An exposed tryptophan on a C-terminal helix is the landmark of this site. It belongs to Cas2, a CRISPR-associated protein from Bacteroidota, and the binder is an antibody Fv, a heavy-chain and a light-chain variable domain. Cas2 proteins take part in acquiring new CRISPR spacers. Every structure here is a model, and every effect on binding is read from a computed interface score, with no experiment behind it; whether any of these designs really binds is unknown.

Target, Cas2: MTIYTISYDLSNPGRDYDSLSNAIKSYGNWWHQSGSVWIIASINTNSASIRDYLKQFIDSNDKLFVAKLHGEWAGYGFTKEEYDWMKSKKW

Starting design, heavy chain then light chain: VH: QVQLVESGGGLVKPGGSLRLSCAASGFDVSDYDMSWVRQAPGKGLEWVGRIESKKFGGTTDYAAPVKGRFTFSRDDSKNTLYLQMSSLKTEDTALYYCTTKRDSYSSFEKLNEYWGQGTLVTVSS VL: DIQMTQSPSSLSASVGDRVTITCRASQSIFRVLNWYQQKPGKAPKFLIYAAKFLGGGVPSRFRGSGSGTDFTLTISSLQPEDFATYYCQQTHETSRTFGQGTKVEIK

Modelled complex:
């Protein structure tokens, strides 16, 4: 199980955001950490594959970043449920 | 509690018009992607179209059989989604549902979709 | 539009049976597929999202699988309340097409 962060900057609000959201959730374990940042837990994938799949749901002027996390993390201001989601992941 | 209630169905002649309503409670209709799905008597589910959340531009998309004849809109003051139907055909006869997903912060809380009970539209001479 | 084809159109089974329903997409939808259950006279009930993840309140006897174009819904031990029509739906592209449905009848 590998953990990725996905972040984007959508400059064109006329895009079908629900399709992007559906695509991210289809990786399985997900946390919509903030409006433009997701954490996912998935297998048999990598950052480039995730980026290449997700970019079809955004416009050419949008930004998309995908990075693998190492296991060390810290947060502030989240709910207990949000922290528990992250703590429940096997790195 | 999320609740969706459709209304405005009835009997209409071919070529006629009808406006369906989907009144929502427990969430703001402008915050979510909303869909219409129909089911002809004794038949399967057919996606009719969607309206995107206001934050993401409120764009609409329609299934090919209804494109140009059906129009979605929202009234934020009434928390209601509308489906304006025109140039109705006998093949538009169906029970019309509105639907939405309940968002969550994570997959720890399982996703759900909410459906109304539907409103029946009968297009008949 | 992406066409969704379900198989079989109907089946009969007994309580306790393992039931498998298939859904095929006309082009790859990755895992962006939902399953729905509809009982007579009721609105559809959301069952599965992302091909395999259970919706809220869905019993663990329901299992989804697949990726790409070929997907299955399996009920591991059929219960009397599981007789219904089941629909797949792709939400991969803007046109959110449904399969034609599979009716599961209790013998």
């Amino acid at each position: 199980m590998t953990i990725y962060t996905i972040s984007y900057d959508l400059s064109n609000p006329g895009r079908d955001y629900d399709s992007l959201s559906n695509a991210i959730k289809s990786y399985g374990n997900w946390w919509h950490q903030s409006g433009s940042v997701w954490i996912i837990a998935s297998i048999n994938t990598n950052s480039a594959s995730i980026r290449d799949y997700l970019k079809q749901f955004i416009d050419s002027n949008d930004k998309l970043f995908v990075a693998k996390l190492h296991g060390e993390w810290a947060g502030y201001g989240f709910t207990k449920e949000e922290y528990d989601w992250m703590k429940s992941k096997k790195w | 509690q999320v609740q969706l209630v459709e209304s405005g169905g009835g009997l209409v002649k071919p070529g006629g018009s009808l406006r369906l309503s989907c009144a929502a409670s427990g969430f703001d209709v402008s915050d979510y992607d909303m869909s219409w799905v129909r089911q002809a008597p004794g038949k399967g589910l057919e996606w009719v179209g969607r309206i995107e959340s206001k934050k993401f531009g409120g764009t609409t998309d329609y299934a090919a059989p209804v494109k140009g004849r059906f129009t979605f809109s929202r009234d934020d003051s009434k928390n209601t989604l509308y489906l304006q139907m025109s140039s109705l055909k006998t093949e538009d006869t169906a029970l019309y549902y509105c639907t939405t997903k309940r968002d969550s912060y994570s997959s720890f809380e399982k996703l759900n979709e909410y459906w109304g009970q539907g409103t029946l539209v009968t297009v008949s001479s | 539009d992406i066409q969704m084809t379900q198989s079989p159109s109907s089946l009969s089974a007994s309580v306790g049976d393992r039931v498998t329903i298939t859904c095929r997409a006309s082009q790859s939808i990755f895992r962006v597929l939902n399953w729905y259950q509809q009982k007579p006279g009721k609105a559809p009930k959301f069952l599965i999202y992302a091909a395999k993840f259970l919706g809220g309140g869905v019993p663990s006897r329901f299992r989804g699988s697949g990726s790409g174009t070929d997907f299955t819904l399996t009920i591991s031990s059929l219960q009397p309340e599981d007789f219904a029509t089941y629909y797949c739906q792709q939400t991969h592209e803007t046109s959110r097409t449904f399969g034609q449905g599979t009716k599961v009848e209790i013998k």

Numbering runs sequentially along each chain. Residues named without a chain belong to the target.

The tryptophan is W85. Beside it on the same helix are E81, E82 and D84, and next to that helix runs a strand, W30 to S34. A second helix carries D18, N22, K25 and S26, with D16 just before it and Y53 and F57 nearby. In the starting model, the heavy-chain CDR-H3 lies along the strand and reaches W85 through S106, S107 and F108. Heavy-chain R50 and K101 and light-chain R96 pair with the acids D16 and D18, heavy-chain D103 pairs with K25, and light-chain F30 lies against S26, Y27 and Y53.

## Heavy-chain T59L and E109L

This design makes two changes, T59L in CDR-H2 and E109L in CDR-H3, both on the heavy chain. The calculation strongly disfavors the pair, and the parent stays as it is. In the parent, T59 touches G14, while E109 sits near E81, acid facing acid. Replacing E109 removes that like-charge contact, yet the model no longer places the antibody reliably on the target. The contacts therefore don't explain the loss, and the two changes can't be separated.

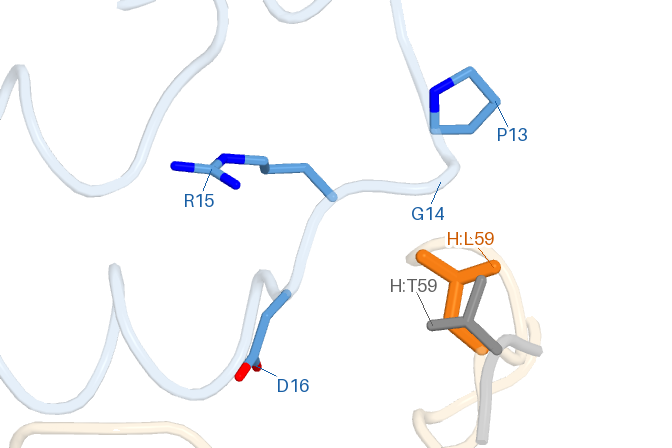
Heavy-chain T59L laid onto the earlier design's pose, with the old side chain in gray, the new one in orange and target residues P13, G14, R15 and D16 in blue. The close-ups each come from a single predicted structure, whose polar contacts are dashed; a bond that most other predictions lack is treated as absent in the text.

## Heavy-chain Y105K and F108L

Here CDR-H3 of the heavy chain takes two changes, Y105K and F108L. The predicted effect is positive and large, so both are kept in the new parent. Y105 meets the strand only through a backbone-to-backbone hydrogen bond with H32. K105 keeps that bond, adds side-chain hydrogen bonds to the backbone of H32 and Q33, and forms a salt bridge with E82. L108 still lies against D84 and W85 and also touches E81. A positive charge facing the acidic helix is a likely reason for the gain, though the share due to F108L is unknown.

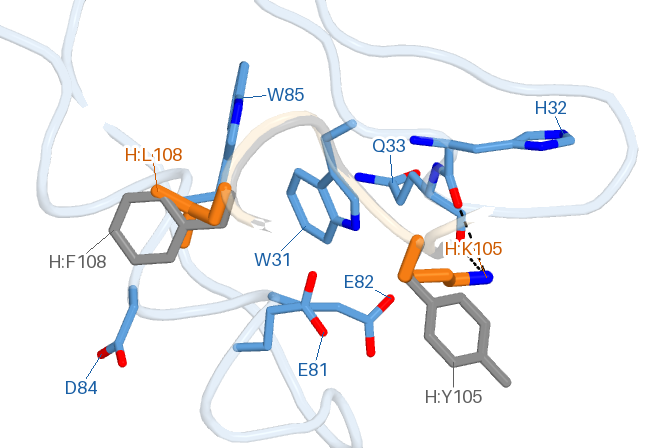
Heavy-chain Y105K and F108L beside target residues W31, H32, Q33, E81, E82, D84 and W85.

## Heavy-chain K55V and light-chain R31H

K55V in heavy-chain CDR-H2 is combined with R31H in light-chain CDR-L1. By the score this design is far inferior to the parent, which carries on unchanged. Neither original residue does much in the parent model: K55 is only marginally near G35, and R31 only marginally near S26. With both replaced, the predicted placement becomes unreliable. So large a loss from two peripheral positions is not explained by their contacts.

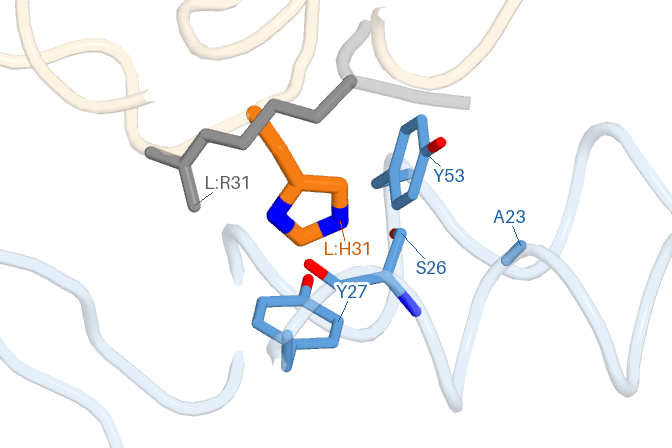
Light-chain R31H near target residues A23, S26, Y27 and Y53.

## Heavy-chain R50N and S106E

The heavy chain changes at R50N in CDR-H2 and S106E in CDR-H3. The modelled interaction gets much weaker, and neither change is kept. In the parent, R50 forms a salt bridge with D16, and S106 sits against W31 and W85 with a hydrogen bond to E81. Asparagine has no charge to offer D16, and glutamate brings a negative charge towards E81. Both would plausibly hurt, but the new pose is too uncertain to show contacts, and the pair leaves the blame undivided.

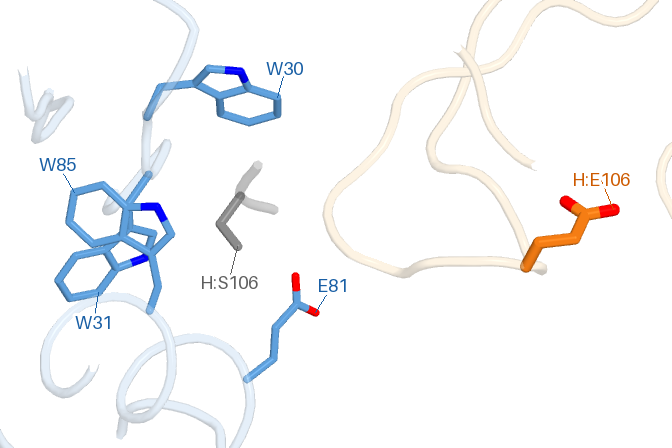
Heavy-chain S106E laid onto the earlier design's pose, with target residues W30, W31, E81 and W85.

## Heavy-chain F56G and light-chain F30G

Two phenylalanines become glycine in this design, F56 in heavy-chain CDR-H2 and F30 in light-chain CDR-L1. The result is a predicted loss, and the parent is retained. F56 rests on Y17 in the parent, while F30 covers S26, Y27 and Y53. G56 has no lasting contact, and G30 only grazes Y53. Light-chain V32 and F53 pick up new contacts with F57 and S26, evidently without making up the difference. Glycine has no side chain to fill the space of an aromatic ring, which probably accounts for the result, although the two sites are not separated.

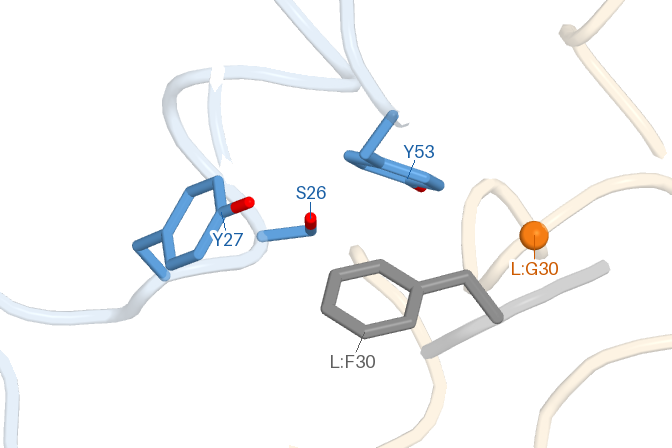
Light-chain F30G near target residues S26, Y27 and Y53.

## Heavy-chain E52K

A single change, E52K, reverses a charge in heavy-chain CDR-H2. The calculation disfavors it, so E52 stays. Glutamate looks misplaced here because it lies close to D16, but its side chain also hydrogen-bonds to the backbone of Y17. K52 makes only faint contact with D16 and Y17. Heavy-chain R50 gains a salt bridge with D18, while heavy-chain K101 loses its own. One inference is that a further positive charge disturbs the existing pairing around D18 instead of adding to it.

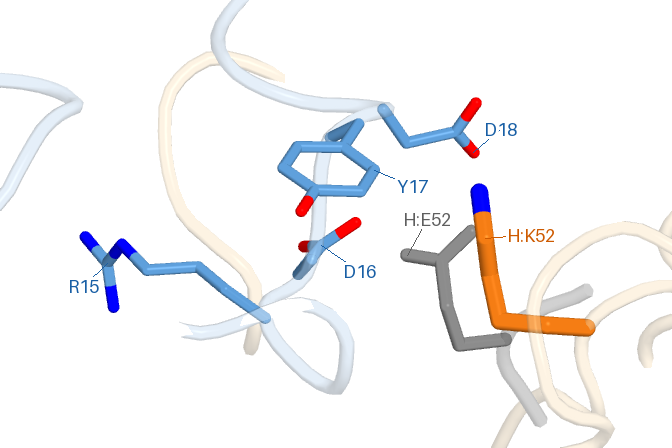
Heavy-chain E52K near target residues R15, D16, Y17 and D18.

## Light-chain F30M

F30M, alone in light-chain CDR-L1, swaps an aromatic ring for a flexible thioether chain. The predicted effect is negative, and the parent keeps F30. M30 still touches Y53 but leaves S26 and Y27, and light-chain H92 loses its hydrogen bond to Y53. Methionine is hydrophobic too, so greasiness alone does not seem to be enough; the flat, rigid ring probably suits this surface better.

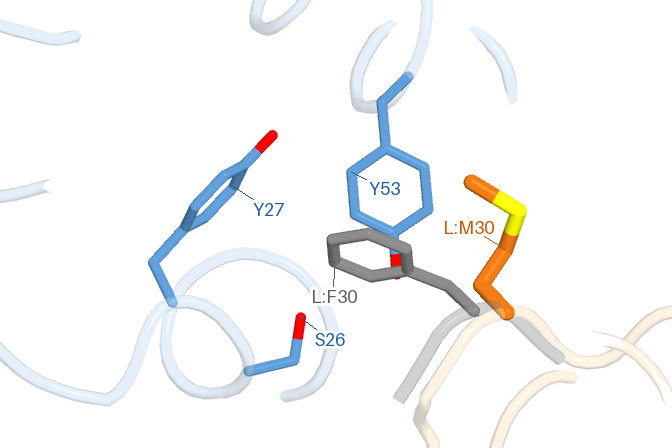
Light-chain F30M near target residues S26, Y27 and Y53.

## Heavy-chain S106L

This design has one change, S106L, in heavy-chain CDR-H3. It is inferior to the parent by the score and is not kept. L106 touches more of the target than S106 does, reaching E81 and E82 as well as W31 and W85. It cannot, however, make the serine's hydrogen bond to E81, and heavy-chain K105 loses its side-chain hydrogen bonds to the backbone of H32 and Q33. A likely reading is that the lost polar bonds outweigh the added contact.

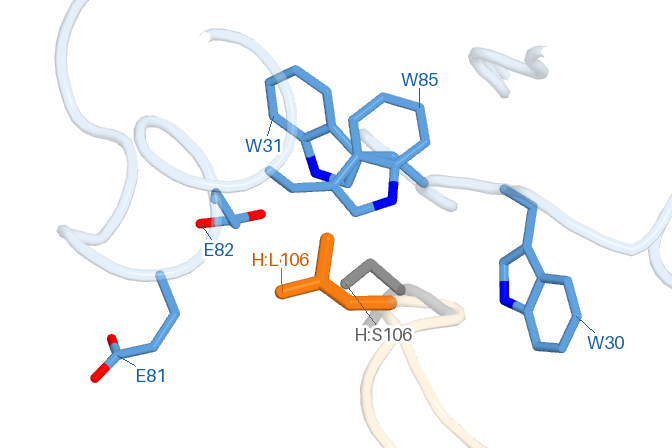
Heavy-chain S106L near target residues W30, W31, E81, E82 and W85.

## Heavy-chain S107D and light-chain H92T

S107D in heavy-chain CDR-H3 joins H92T in light-chain CDR-L3. A large predicted loss follows, and both are dropped. D107 keeps the backbone pairing with W30 and the hydrogen bond to W85, but not the one to N29. T92 gives up the histidine's hydrogen bond to Y53 and most of its contact with F57. Placing a full negative charge where a small, neutral hydroxyl fitted may be costly, but the design does not show which change matters more.

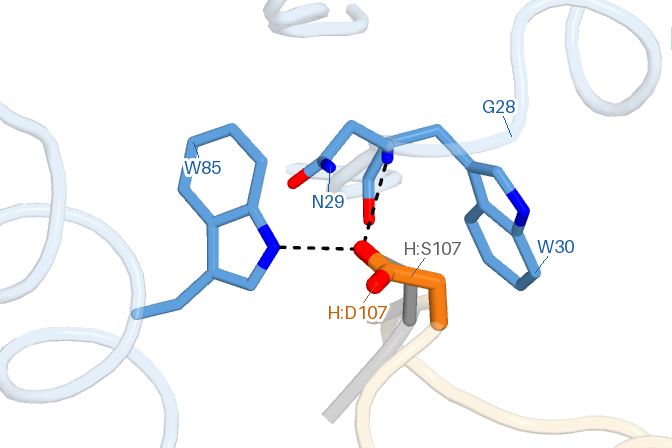
Heavy-chain S107D near target residues G28, N29, W30 and W85.

## Heavy-chain D33Y and S106T

The heavy chain takes D33Y in CDR-H1 and S106T in CDR-H3. The calculation favors the pair, and both go into the new parent. D33 had been an acid close to D16 and D18; Y33 still rests against D18 without the charge. T106 keeps the hydrogen bond to E81 and adds contact with E81 and E82 to that with W31 and W85. Less repulsion at position 33 and an extra methyl at 106 are both plausible causes, not told apart here. The gain comes even though K105 loses its salt bridge with E82, while staying in contact with it.

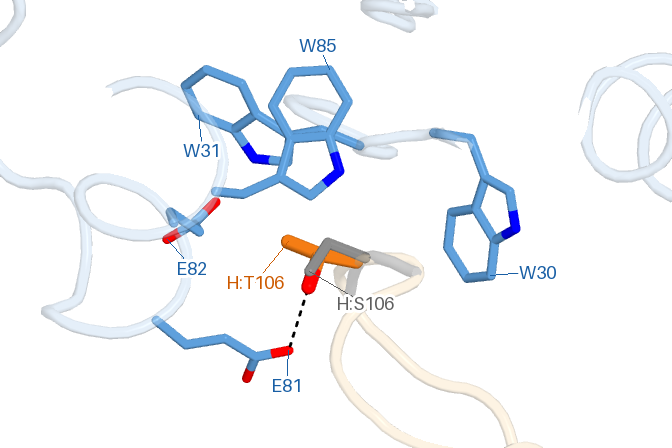
Heavy-chain S106T near target residues W30, W31, E81, E82 and W85.

## Light-chain H92V

H92V is the only change, in light-chain CDR-L3. The score is essentially level with the parent's, and H92 is retained. V92 loses the hydrogen bond to Y53 but stays against F57, and its backbone bonds to S19. Light-chain F30 shifts from S26 and Y27 towards F57. The hydrophobic contact with F57 may offset the lost polar one, so the histidine does not look essential.

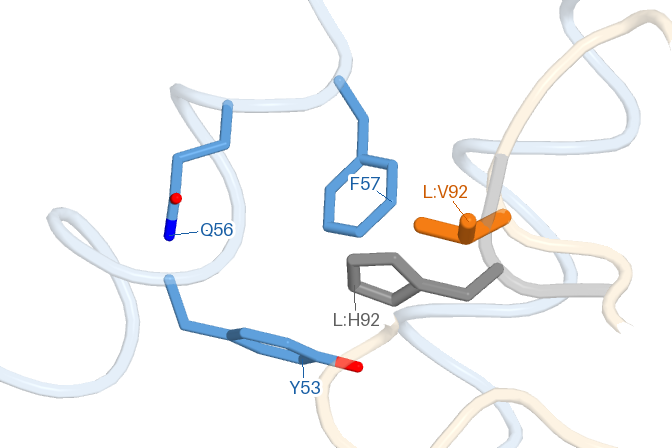
Light-chain H92V near target residues Y53, Q56 and F57.

## Heavy-chain K105G and light-chain V32T

K105G in heavy-chain CDR-H3 is tried with V32T in light-chain CDR-L1. The modelled interaction gets weaker, and the parent stands. G105 keeps the backbone pairing with H32 but has no side chain to bond with the strand or touch E82. T32 still contacts N22, much as V32 does. The missing lysine side chain is the more visible difference, though the pair leaves this unproven.

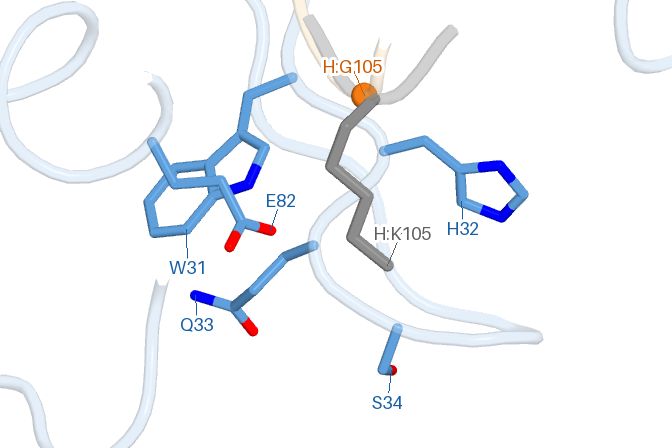
Heavy-chain K105G near target residues W31, H32, Q33, S34 and E82.

## Heavy-chain K105R and L108F

Both changes are in heavy-chain CDR-H3: K105R, and L108F, which restores the starting phenylalanine. The calculation sees practically no difference, and the parent is unchanged. R105 keeps the side-chain hydrogen bond to the backbone of H32 and forms a salt bridge with E82. F108 touches E81 along with D84 and W85. Arginine shares lysine's positive charge, which may be why the swap is tolerated, unless two opposing effects happen to cancel.

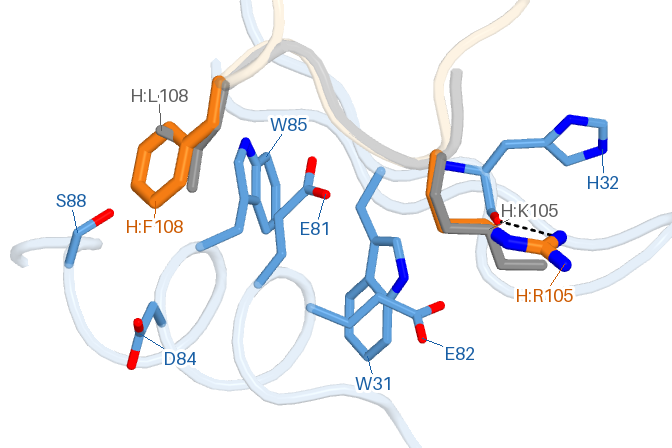
Heavy-chain K105R and L108F near target residues W31, H32, E81, E82, D84, W85 and S88.

## Heavy-chain T59I

T59I is made alone in heavy-chain CDR-H2. It neither gains nor loses appreciably by the score, and T59 stays. I59 touches G14 just as threonine does. The two side chains are both branched and not far apart in size, so a similar result is unsurprising.

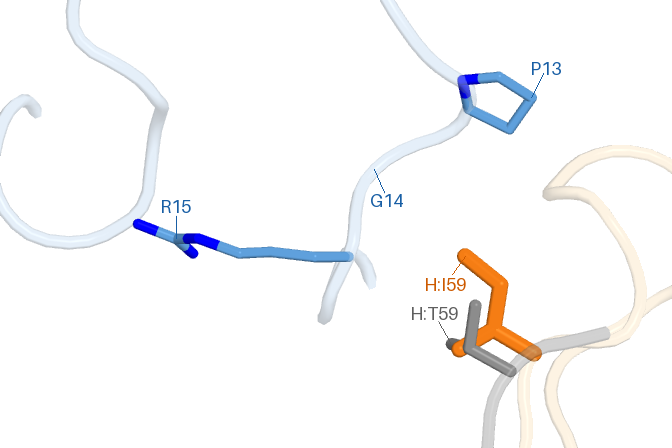
Heavy-chain T59I near target residues P13, G14 and R15.

## Heavy-chain K105Y and light-chain R96T

K105Y returns the starting tyrosine to heavy-chain CDR-H3, while R96T alters light-chain CDR-L3. The pair brings a large predicted loss and is rejected. Y105 reaches T79 and E82 but loses the lysine's hydrogen bond to the backbone of H32. R96 had paired with both D16 and D18 and hydrogen-bonded to S19; T96 has no lasting contact at all. Losing a positive charge between two acids is a probable contributor, although K105Y could also matter.

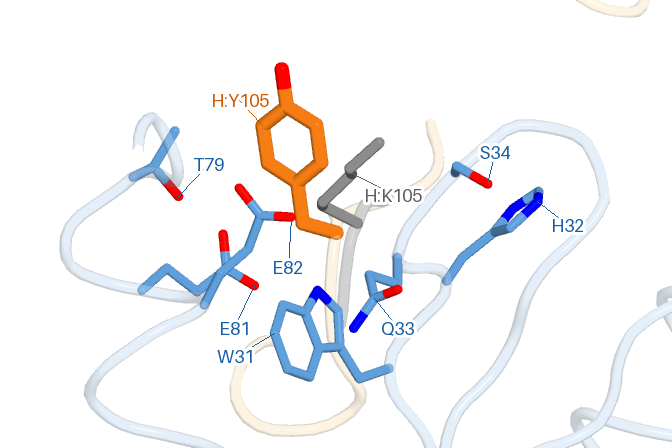
Heavy-chain K105Y near target residues W31, H32, Q33, S34, T79, E81 and E82.

## Heavy-chain L111D

One change, L111D, sits in heavy-chain CDR-H3. It is superior to the parent by the score and is carried forward. L111 rests on K25 and W30; D111 gives up that contact and forms a salt bridge with K25. Opposite charges meeting there are the likely source of the gain, even with heavy-chain D103 already close to the same lysine.

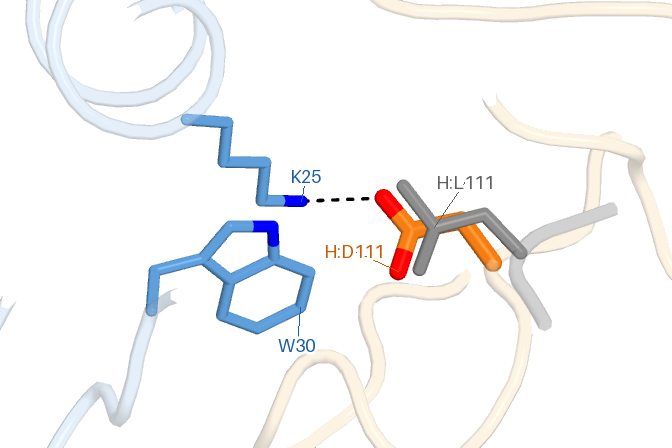
Heavy-chain L111D near target residues K25 and W30.

## Heavy-chain Y33T and T106D

Two heavy-chain positions change again, with Y33T in CDR-H1 and T106D in CDR-H3. The calculation strongly disfavors this design, and the parent keeps Y33 and T106. T33 is too small to do more than brush D18. D106 remains against W31 and W85 but loses its hydrogen bonds and contact with E81, and K101 loses its salt bridge with D18. A negative charge beside E81 and E82 is a likely problem, with an unknown share due to Y33T.

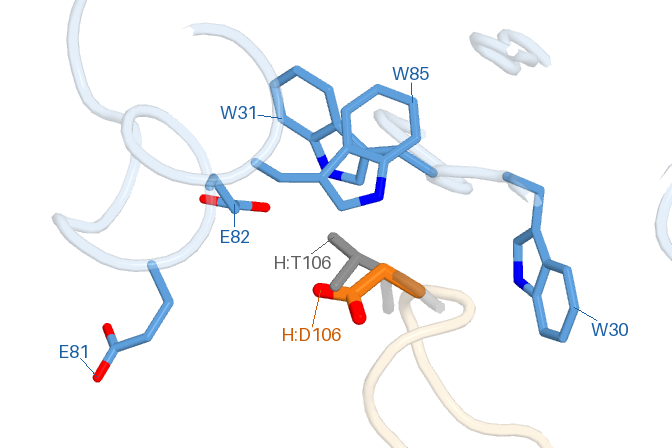
Heavy-chain T106D near target residues W30, W31, E81, E82 and W85.

## Heavy-chain K105L and light-chain F53Y

K105L in heavy-chain CDR-H3 is paired with F53Y in light-chain CDR-L2. The predicted effect is negative and large, and neither change is kept. L105 still touches E82 and keeps the backbone pairing with H32, but the side-chain hydrogen bonds to the backbone of H32 and Q33 disappear. Y53 on the light chain has a looser hold on G28 than F53 had. Leucine has neither the charge nor the polarity of lysine, which may explain part of the loss.

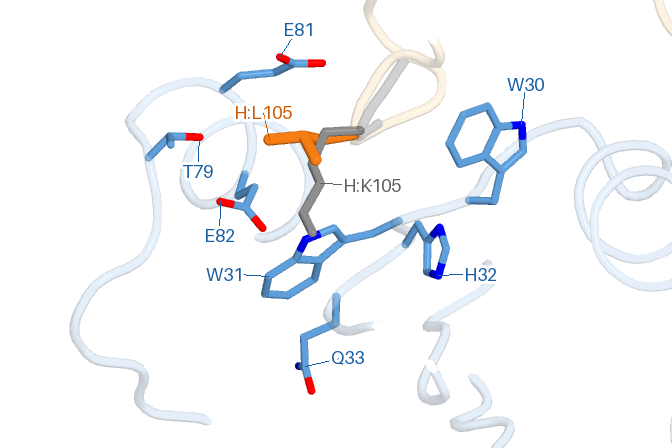
Heavy-chain K105L near target residues W30, W31, H32, Q33, T79, E81 and E82.

## The best design

The best design is the parent that came out of L111D. It differs from the start by five heavy-chain changes, D33Y, Y105K, S106T, F108L and L111D, and its predicted gain over the start is large.

Best design, heavy chain then light chain: VH: QVQLVESGGGLVKPGGSLRLSCAASGFDVSDYYMSWVRQAPGKGLEWVGRIESKKFGGTTDYAAPVKGRFTFSRDDSKNTLYLQMSSLKTEDTALYYCTTKRDSKTSLEKDNEYWGQGTLVTVSS VL: DIQMTQSPSSLSASVGDRVTITCRASQSIFRVLNWYQQKPGKAPKFLIYAAKFLGGGVPSRFRGSGSGTDFTLTISSLQPEDFATYYCQQTHETSRTFGQGTKVEIK

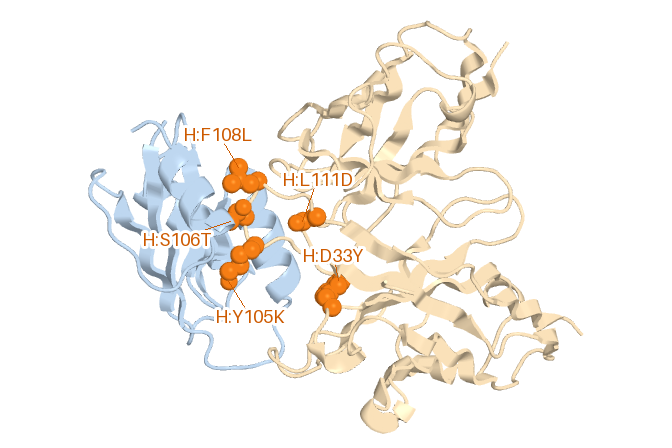
The whole final complex, with the target in pale blue, the binder in pale orange and the side chains that differ from the start as orange spheres.

## What this target wants from a binder

The predictions favor matching charge to each patch of the site. Facing E81 and E82, heavy-chain position 105 does best with a long, positive side chain: lysine arrives with a large gain and arginine holds level, while glycine, tyrosine and leucine all appear in losing designs. Each of those designs carries a second change, so the pattern is suggestive, not proven.

Next to it, heavy-chain position 106 wants a small side chain with a hydroxyl, able to bond with E81 beside W31 and W85. Leucine alone is worse, and both acids come with large losses, though in pairs. Threonine is favored over serine only in company with D33Y.

K25 favors an acid opposite it, and L111D shows this on its own. Around D16 and D18, the predictions support keeping heavy-chain R50 and light-chain R96, although each was tested only in a pair. More positive charge is not automatically better there, since E52K alone is a loss. At heavy-chain position 33, tyrosine seems preferable to aspartate or threonine, again from paired changes.

Light-chain position 30 needs an aromatic ring against S26, Y27 and Y53; methionine alone is worse. Heavy-chain S107 is best left small and neutral beside W30 and W85, on the evidence of one paired design. Light-chain position 92 accepts valine, and heavy-chain position 59 accepts isoleucine, so these look like places for freedom, within limits: threonine at 92 and leucine at 59 both appear in designs with large losses.

The main things to avoid are new acids near E81 and E82, loss of the positive side chains that face acids, and extra hydrophobic contact bought at the price of a polar bond.